# Fitting a helical minibinder to an ABM domain-containing protein

The site on this ABM domain-containing protein poses a familiar chemical problem: a small nonpolar patch on an exposed helix, surrounded by long charged and polar side chains. A binder has to cover the patch while accommodating neighbours of both charges.

Target sequence: MLVIVWEFVVKPERSEDFESLYREDGAWAELFRESPGFVSTTLMKDLKLPLRYMVADRWTSEEAFEEFKRSHAERYQALDLRCQRFTERETELGRFDFVH

Starting binder, 94 residues: VSYSEQSRILRRQYDHLMEAEEIDIDELADIVIDLLLFYDDAKRRGDTDRIAAIRAVVELAKRRATELLASDDADSRRWARRILEVLDEMFAHQ

In silico complex, binder last:
Amino acid sequence: MLVIVWEFVVKPERSEDFESLYREDGAWAELFRESPGFVSTTLMKDLKLPLRYMVADRWTSEEAFEEFKRSHAERYQALDLRCQRFTERETELGRFDFVH
Amino acid sequence: VSYSEQSRILRRQYDHLMEAEEIDIDELADIVIDLLLFYDDAKRRGDTDRIAAIRAVVELAKRRATELLASDDADSRRWARRILEVLDEMFAHQ
Repeated sequence: MLVIVWEFVVKPERSEDFESLYREDGAWAELFRESPGFVSTTLMKDLKLPLRYMVADRWTSEEAFEEFKRSHAERYQALDLRCQRFTERETELGRFDFVH
Repeated sequence: VSYSEQSRILRRQYDHLMEAEEIDIDELADIVIDLLLFYDDAKRRGDTDRIAAIRAVVELAKRRATELLASDDADSRRWARRILEVLDEMFAHQ
């Protein structure tokens, strides 16, 4: 099972816009659920740095995620560009094998 | 946005990209988002005429994004680079 971990630093006054896209019932989750390889997305807000967020995306495999990006390329990129309007910085921190 | 309405939007975007003295990064991003979604829909329909119209608008958007690479604003330059990456990849599988 793949876990992709992201860090986001959100622009001042844009937290609600960002959260609406990244929460587990938001636009990203809705798009990801079109793939049978999608498991879950978790949005976490830093307790000390109010504009800093972490996102953990869970997929059945790295292959499943890459196939999703190919089959949904335009919609993925459109949503990604929309989301970038709300962030100062987006960083993929790493990809992990989720161990039970 | 209905499929027939997309045609009107594409024509307006084409004219705007051709004629506007300045296009800021927010306007350009909105256009590119539309182009991606319209392309996805046109591909599913096999609408080759619509795809050709979209390609024409994409080329104009690339020109305007390239202009923004010279912006005094670092955020606009970063955004323009991302937009160019997206547009360059949009038809790479053709």

At the start, binder helices 2 and 4 lie against the target helix, around target A78 and L81. Each trial mutates the working design, meaning the best binder so far, and is compared with it. All structures and outcomes here are computed rather than measured, so real binding may differ.

## Trial 1: D26Y/D40R

In this model, D26Y/D40R appears to leave the binder better at binding the target. Binder D26 makes a backbone hydrogen bond to target R85, whereas Y26 rests against that arginine. Binder R40 keeps the aspartate's packing against target E74 and R75, trading a like charge beside E74 for one beside R75. Binder W79 also lets go of target L81 and hydrogen-bonds to the backbone of Q84.

Relief of acid-to-acid repulsion and added aromatic packing are both plausible causes, and this trial cannot separate them. Both mutations are carried forward.

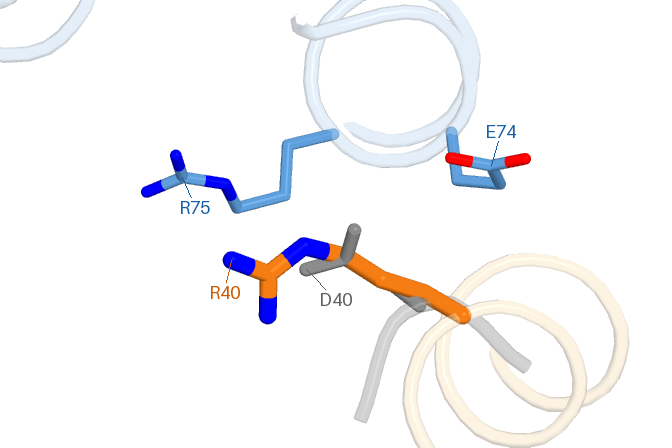
D40R beside target E74 and R75, with the old side chain gray, the new one orange and target residues blue. Each close-up shows one of several predicted models, with close polar atoms joined by dashes; the text goes by what most predictions agree on, which may be fewer bonds.

## Trial 2: S2L/D49A

S2L/D49A likely makes the binder neither tighter nor looser than the working design. Binder position 2 lies in a loop and position 49 in helix 3, and neither holds a lasting contact with the target before or after. The pair is not kept.

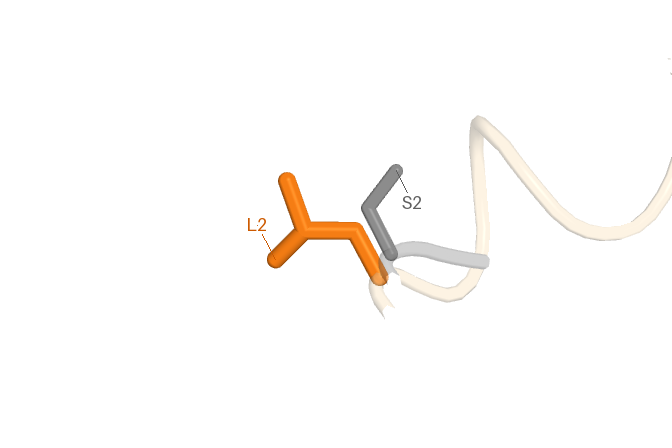
S2L, with no target residue near enough to draw.

## Trial 3: F38M

If F38M is tested, it should come out level with the working design. Although binder position 38 belongs to helix 2, neither phenylalanine nor methionine engages the target from there. F38 stays.

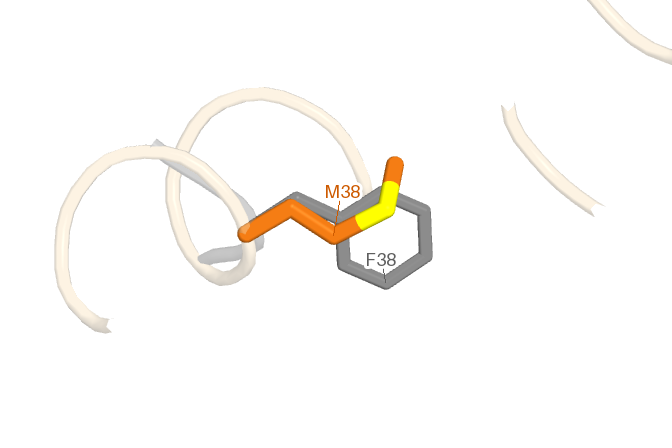
F38M, with no target residue within drawing range.

## Trial 4: R40K/D75S

Under R40K/D75S, predicted binding is worse. Binder K40 still lies against target E74 and R75. On helix 4, however, binder D75 forms a salt bridge with target K11, which the neutral serine only grazes. Losing that charge pair is the likelier cause, though the lysine may contribute. Both mutations are dropped.

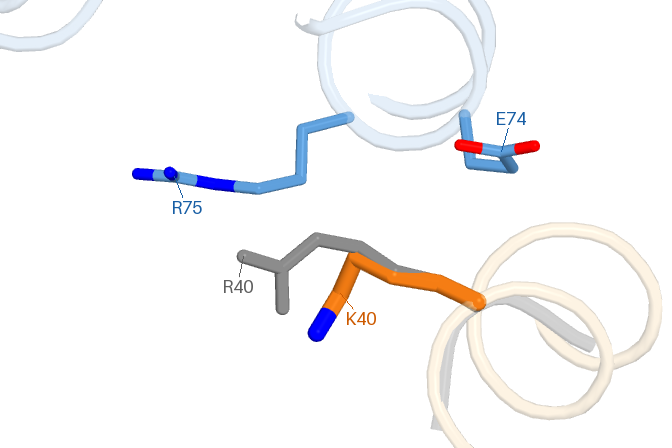
R40K next to target E74 and R75.

## Trial 5: L36Y/R40E

L36Y/R40E appears to leave the modelled binder far worse at binding. Binder L36 normally sits against target E74, Q77 and A78, with binder R40 over target E74 and R75. The variant cannot be placed reliably, so any explanation is a guess: tyrosine may be too bulky, and glutamate may restore repulsion with target E74. The working design stands.

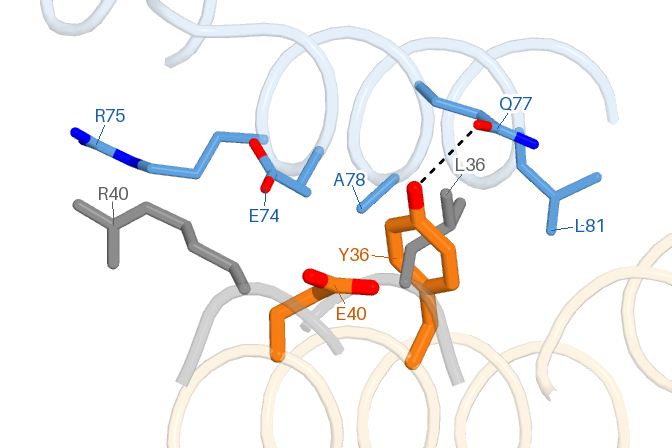
L36Y/R40E with target E74, R75, Q77, A78 and L81.

## Trial 6: R78L/R82Y

R78L/R82Y is predicted to make a much looser binder. On helix 4, binder R78 hydrogen-bonds to the backbone of target T87 and E88, while binder R82 pairs with target D80 and leans on Q84. The variant has no dependable pose. Leucine's side chain cannot hydrogen-bond and tyrosine has no positive charge, so either loss could be responsible. Both arginines stay.

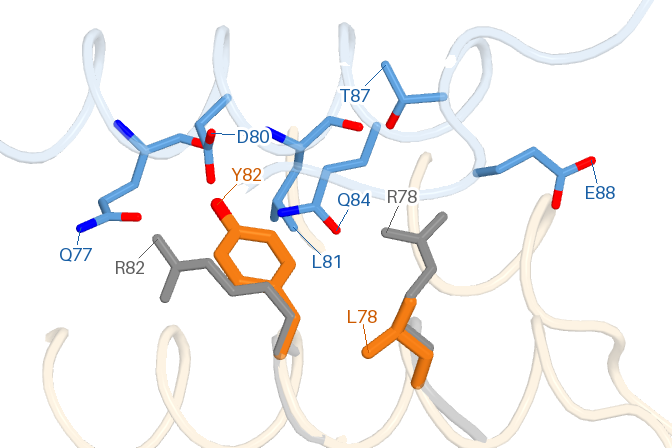
R78L/R82Y laid onto the earlier design's pose, with target Q77, D80, L81, Q84, T87 and E88.

## Trial 7: R8I

R8I should come out about even with the working design. It removes a charge from binder helix 1, at a position where neither side chain keeps contact with the target. It is not adopted.

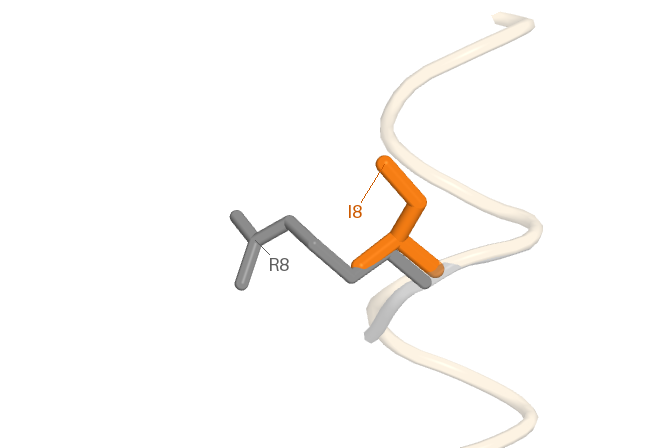
R8I, with no target residue close enough to show.

## Trial 8: Y26E/I33H

With Y26E/I33H, binding is expected to be far worse. Binder I33 spans target A78, L81 and R82, but histidine reaches only A78. Binder E26 hardly meets target R85, despite their opposite charges. A polar ring probably covers the nonpolar patch poorly, although the lost tyrosine packing may matter too. Neither mutation is kept.

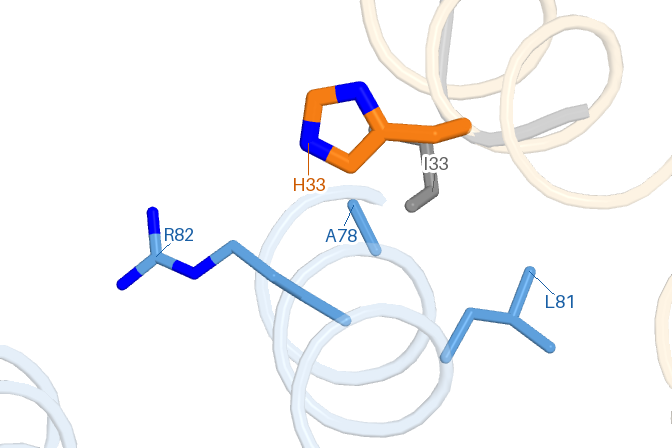
I33H facing target A78, L81 and R82.

## Trial 9: L37A/R78Q

In the model, L37A/R78Q leaves the binder much worse at binding. Binder L37 lies against target R75 and A78, and alanine falls short of them. Binder Q78 loses the arginine's hydrogen bonds to the backbone of target T87 and E88, and binder W79 loses its bond to the target Q84 backbone. Shorter reach on either helix could explain the drop. The pair is discarded.

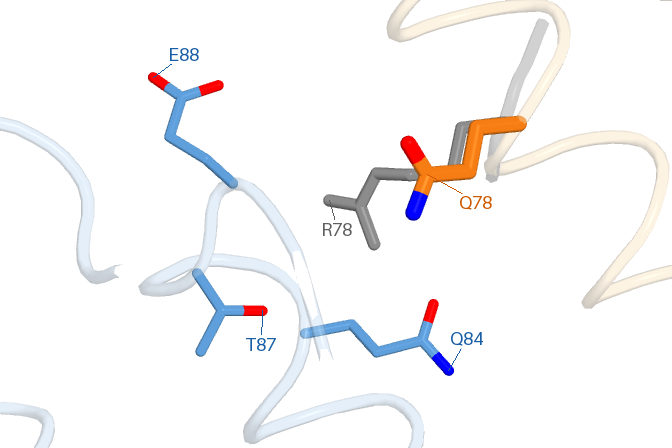
R78Q near target Q84, T87 and E88.

## Trial 10: L68G/M90I

L68G/M90I likely makes a tighter binder, according to the prediction. Binder M90 has no stable target contact, but I90 settles against target A73 and Q77, extending the footprint of helix 4. Binder position 68, in helix 3, stays out of the interface.

Elsewhere, binder Y26 gains a backbone hydrogen bond to target R85, and binder R78 adds packing against target Q84 and a hydrogen bond to T87. Binder W79 gives up its bond to the target Q84 backbone. The isoleucine is the obvious candidate for the gain, but an indirect effect of the glycine cannot be excluded. Both join the working design.

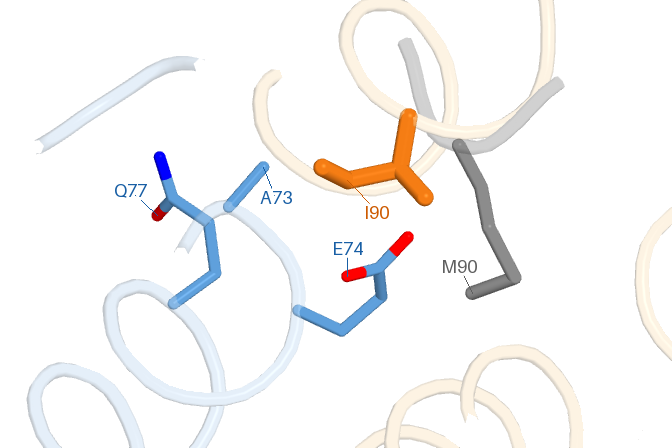
M90I with target A73, E74 and Q77.

## Trial 11: R78Y/W79S

If tested, R78Y/W79S should finish level with the working design. Binder R78 gives up hydrogen bonding to target T87 and a salt bridge with target E90, while binder W79 gives up packing against target L81, Q84 and R85. Both replacements merely brush Q84. The contacts do not explain why these losses cost so little. The pair is not carried forward.

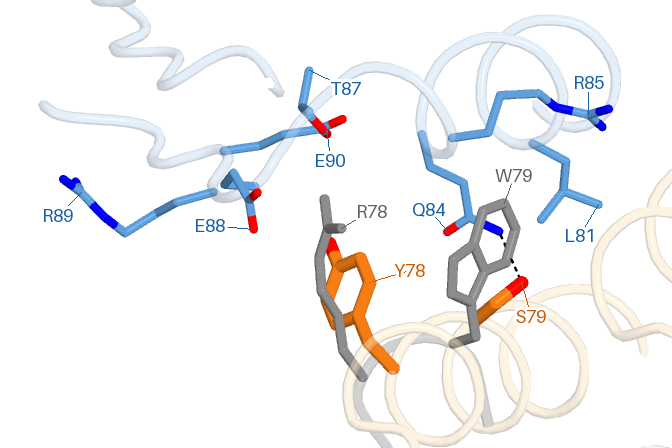
R78Y/W79S with target residues including L81, Q84, R85, T87 and E90.

## Trial 12: Y39R/R78F

Under Y39R/R78F, computed binding is far worse. Binder R39 turns the tyrosine's packing against target E74 into a salt bridge. Binder F78, though, loses the arginine's whole polar network, and binder D75 no longer pairs with target K11. Those losses seem to outweigh the new charge pair, and neither mutation is kept.

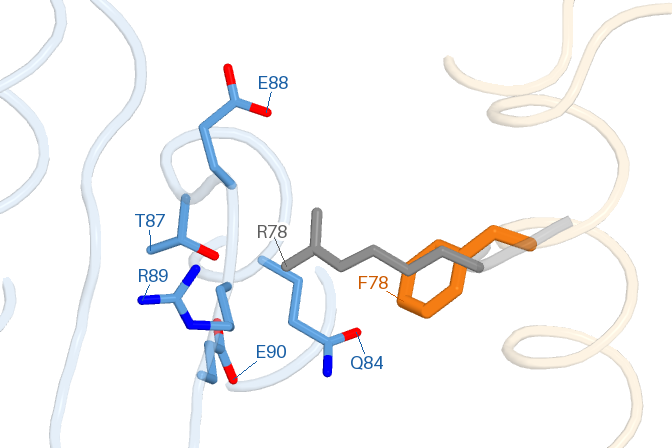
R78F beside target Q84, T87, E88, R89 and E90.

## Trial 13: I33L/R78F

I33L/R78F appears to leave the binder far worse at binding in this model, with no trustworthy pose. Phenylalanine cannot reproduce the bonds from binder R78 to target T87 and E90. Leucine may also fit target A78, L81 and R82 differently from isoleucine, but its own effect is not isolated. The working design is unchanged.

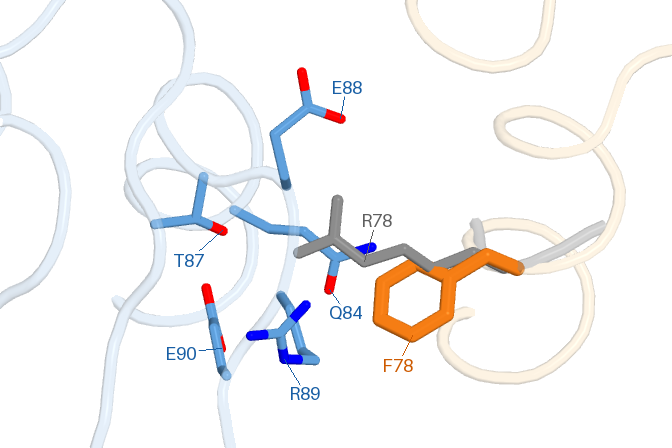
R78F overlaid on the earlier design's pose, with target Q84, T87, E88, R89 and E90.

## Trial 14: E27D/L36V

E27D/L36V is expected to bind neither more tightly nor more loosely. Binder position 27 stays clear of the target with either acid. The smaller binder V36 keeps target A78 but loses Q77. Binder E89 also loses its hydrogen bond to target Q77, while binder I90 picks up target E74. A modest trim at position 36 seems tolerable, but the pair is not adopted.

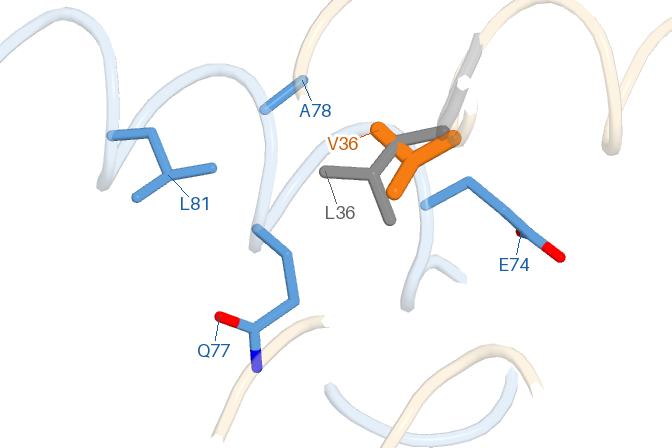
L36V with target E74, Q77, A78 and L81.

## Trial 15: R78H

R78H should come out behind the working design. Histidine only skims target Q84, whereas the arginine also reaches target T87, E88 and E90. The salt bridge from binder D75 to target K11 disappears too. This single mutation isolates position 78 and suggests that arginine's length, charge and hydrogen-bond donors are worth its closeness to the like-charged target K11. R78 stays.

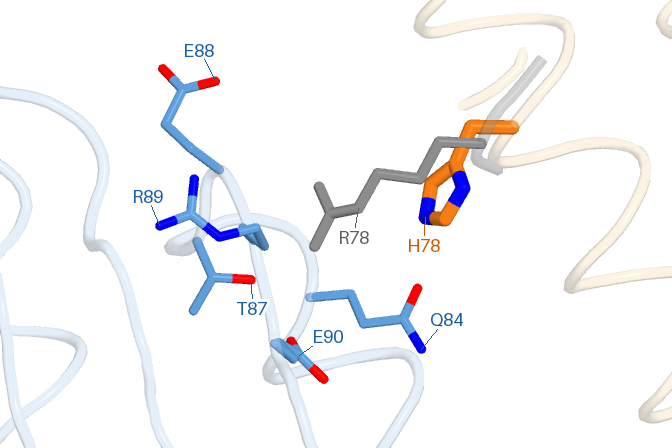
R78H near target Q84, T87, E88, R89 and E90.

## Trial 16: I33R/I90H

With I33R/I90H, predicted binding is far worse, and the binder's placement becomes uncertain. Binder I33 normally covers target A78, L81 and R82, and binder I90 covers target A73 and Q77. Arginine would bring a charge onto the nonpolar patch beside target R82, and histidine may pack less well than isoleucine. Both isoleucines remain.

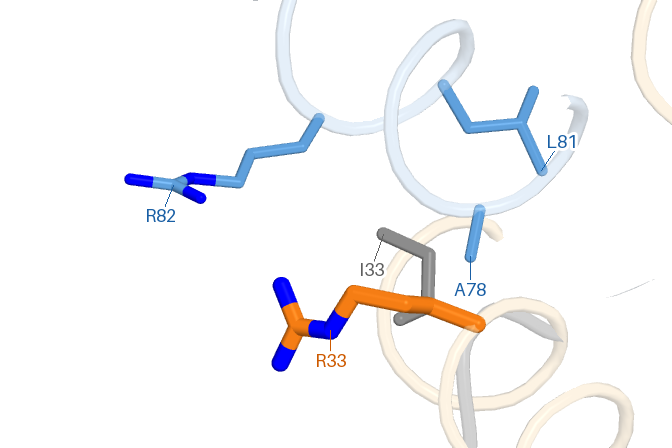
I33R placed on the earlier design's pose, with target A78, L81 and R82.

## Trial 17: W79V

In this model, W79V appears to leave the binder better at binding. Binder W79 lies across target L81, Q84 and R85, while valine scarcely reaches Q84. Neighbouring binder R78 now hydrogen-bonds to the side chain and backbone of target Q84, in place of its packing there and its bond to the target T87 side chain. Binder Y26 loses its backbone bond to target R85.

A smaller neighbour may let R78 settle more favourably. Removing the bulky ring may also help in itself, which could explain why R78Y/W79S breaks even. W79V is kept.

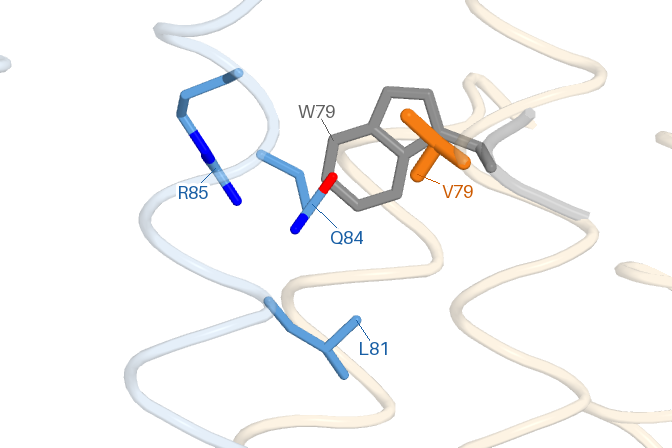
W79V with target L81, Q84 and R85.

## The resulting design

The best design overall carries D26Y/D40R/L68G/W79V/M90I and is predicted to bind far better than the start, with a confidently modelled interface.

Final sequence: VSYSEQSRILRRQYDHLMEAEEIDIYELADIVIDLLLFYRDAKRRGDTDRIAAIRAVVELAKRRATEGLASDDADSRRVARRILEVLDEIFAHQ

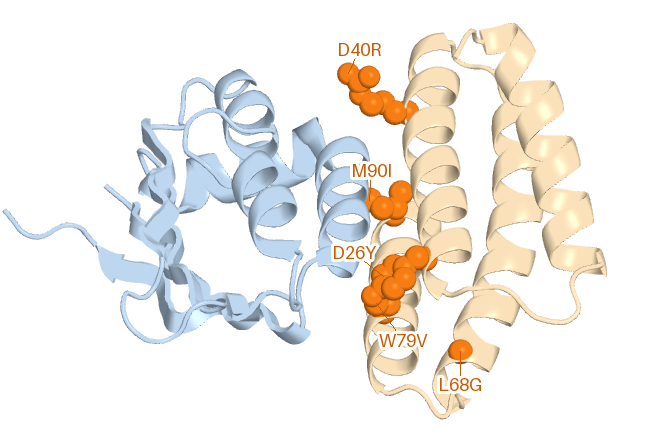
The whole final complex, with the target pale blue, the binder pale orange and side chains that differ from the start as orange spheres.

## What this target wants from a binder

The predictions favor an aliphatic centre. Binder V32, I33, L36, L37 and V86 cover the surface around target A78 and L81, and I90 extends that cover to target A73. On the flanks, the favored design rests Y26 against target R85 and R40 against target E74 and R75, though these mutations are only supported as a pair.

Around the rim, the favored design matches charges: binder D30 with target R85, binder K43 with target E74, binder D75 with target K11, and binder R82 with target D80. Single mutations give the clearest support to arginine at binder position 78, which hydrogen-bonds to target Q84 and T87, and to valine over tryptophan at 79.

The predictions argue against replacing binder R78. On evidence from paired mutations, they also disfavor polar or charged residues at binder position 33, a large ring at 36, alanine at 37, an acid at 40, and removing the charge at 75 or 82. Mutations confined to positions that do not touch the target bring no predicted gain.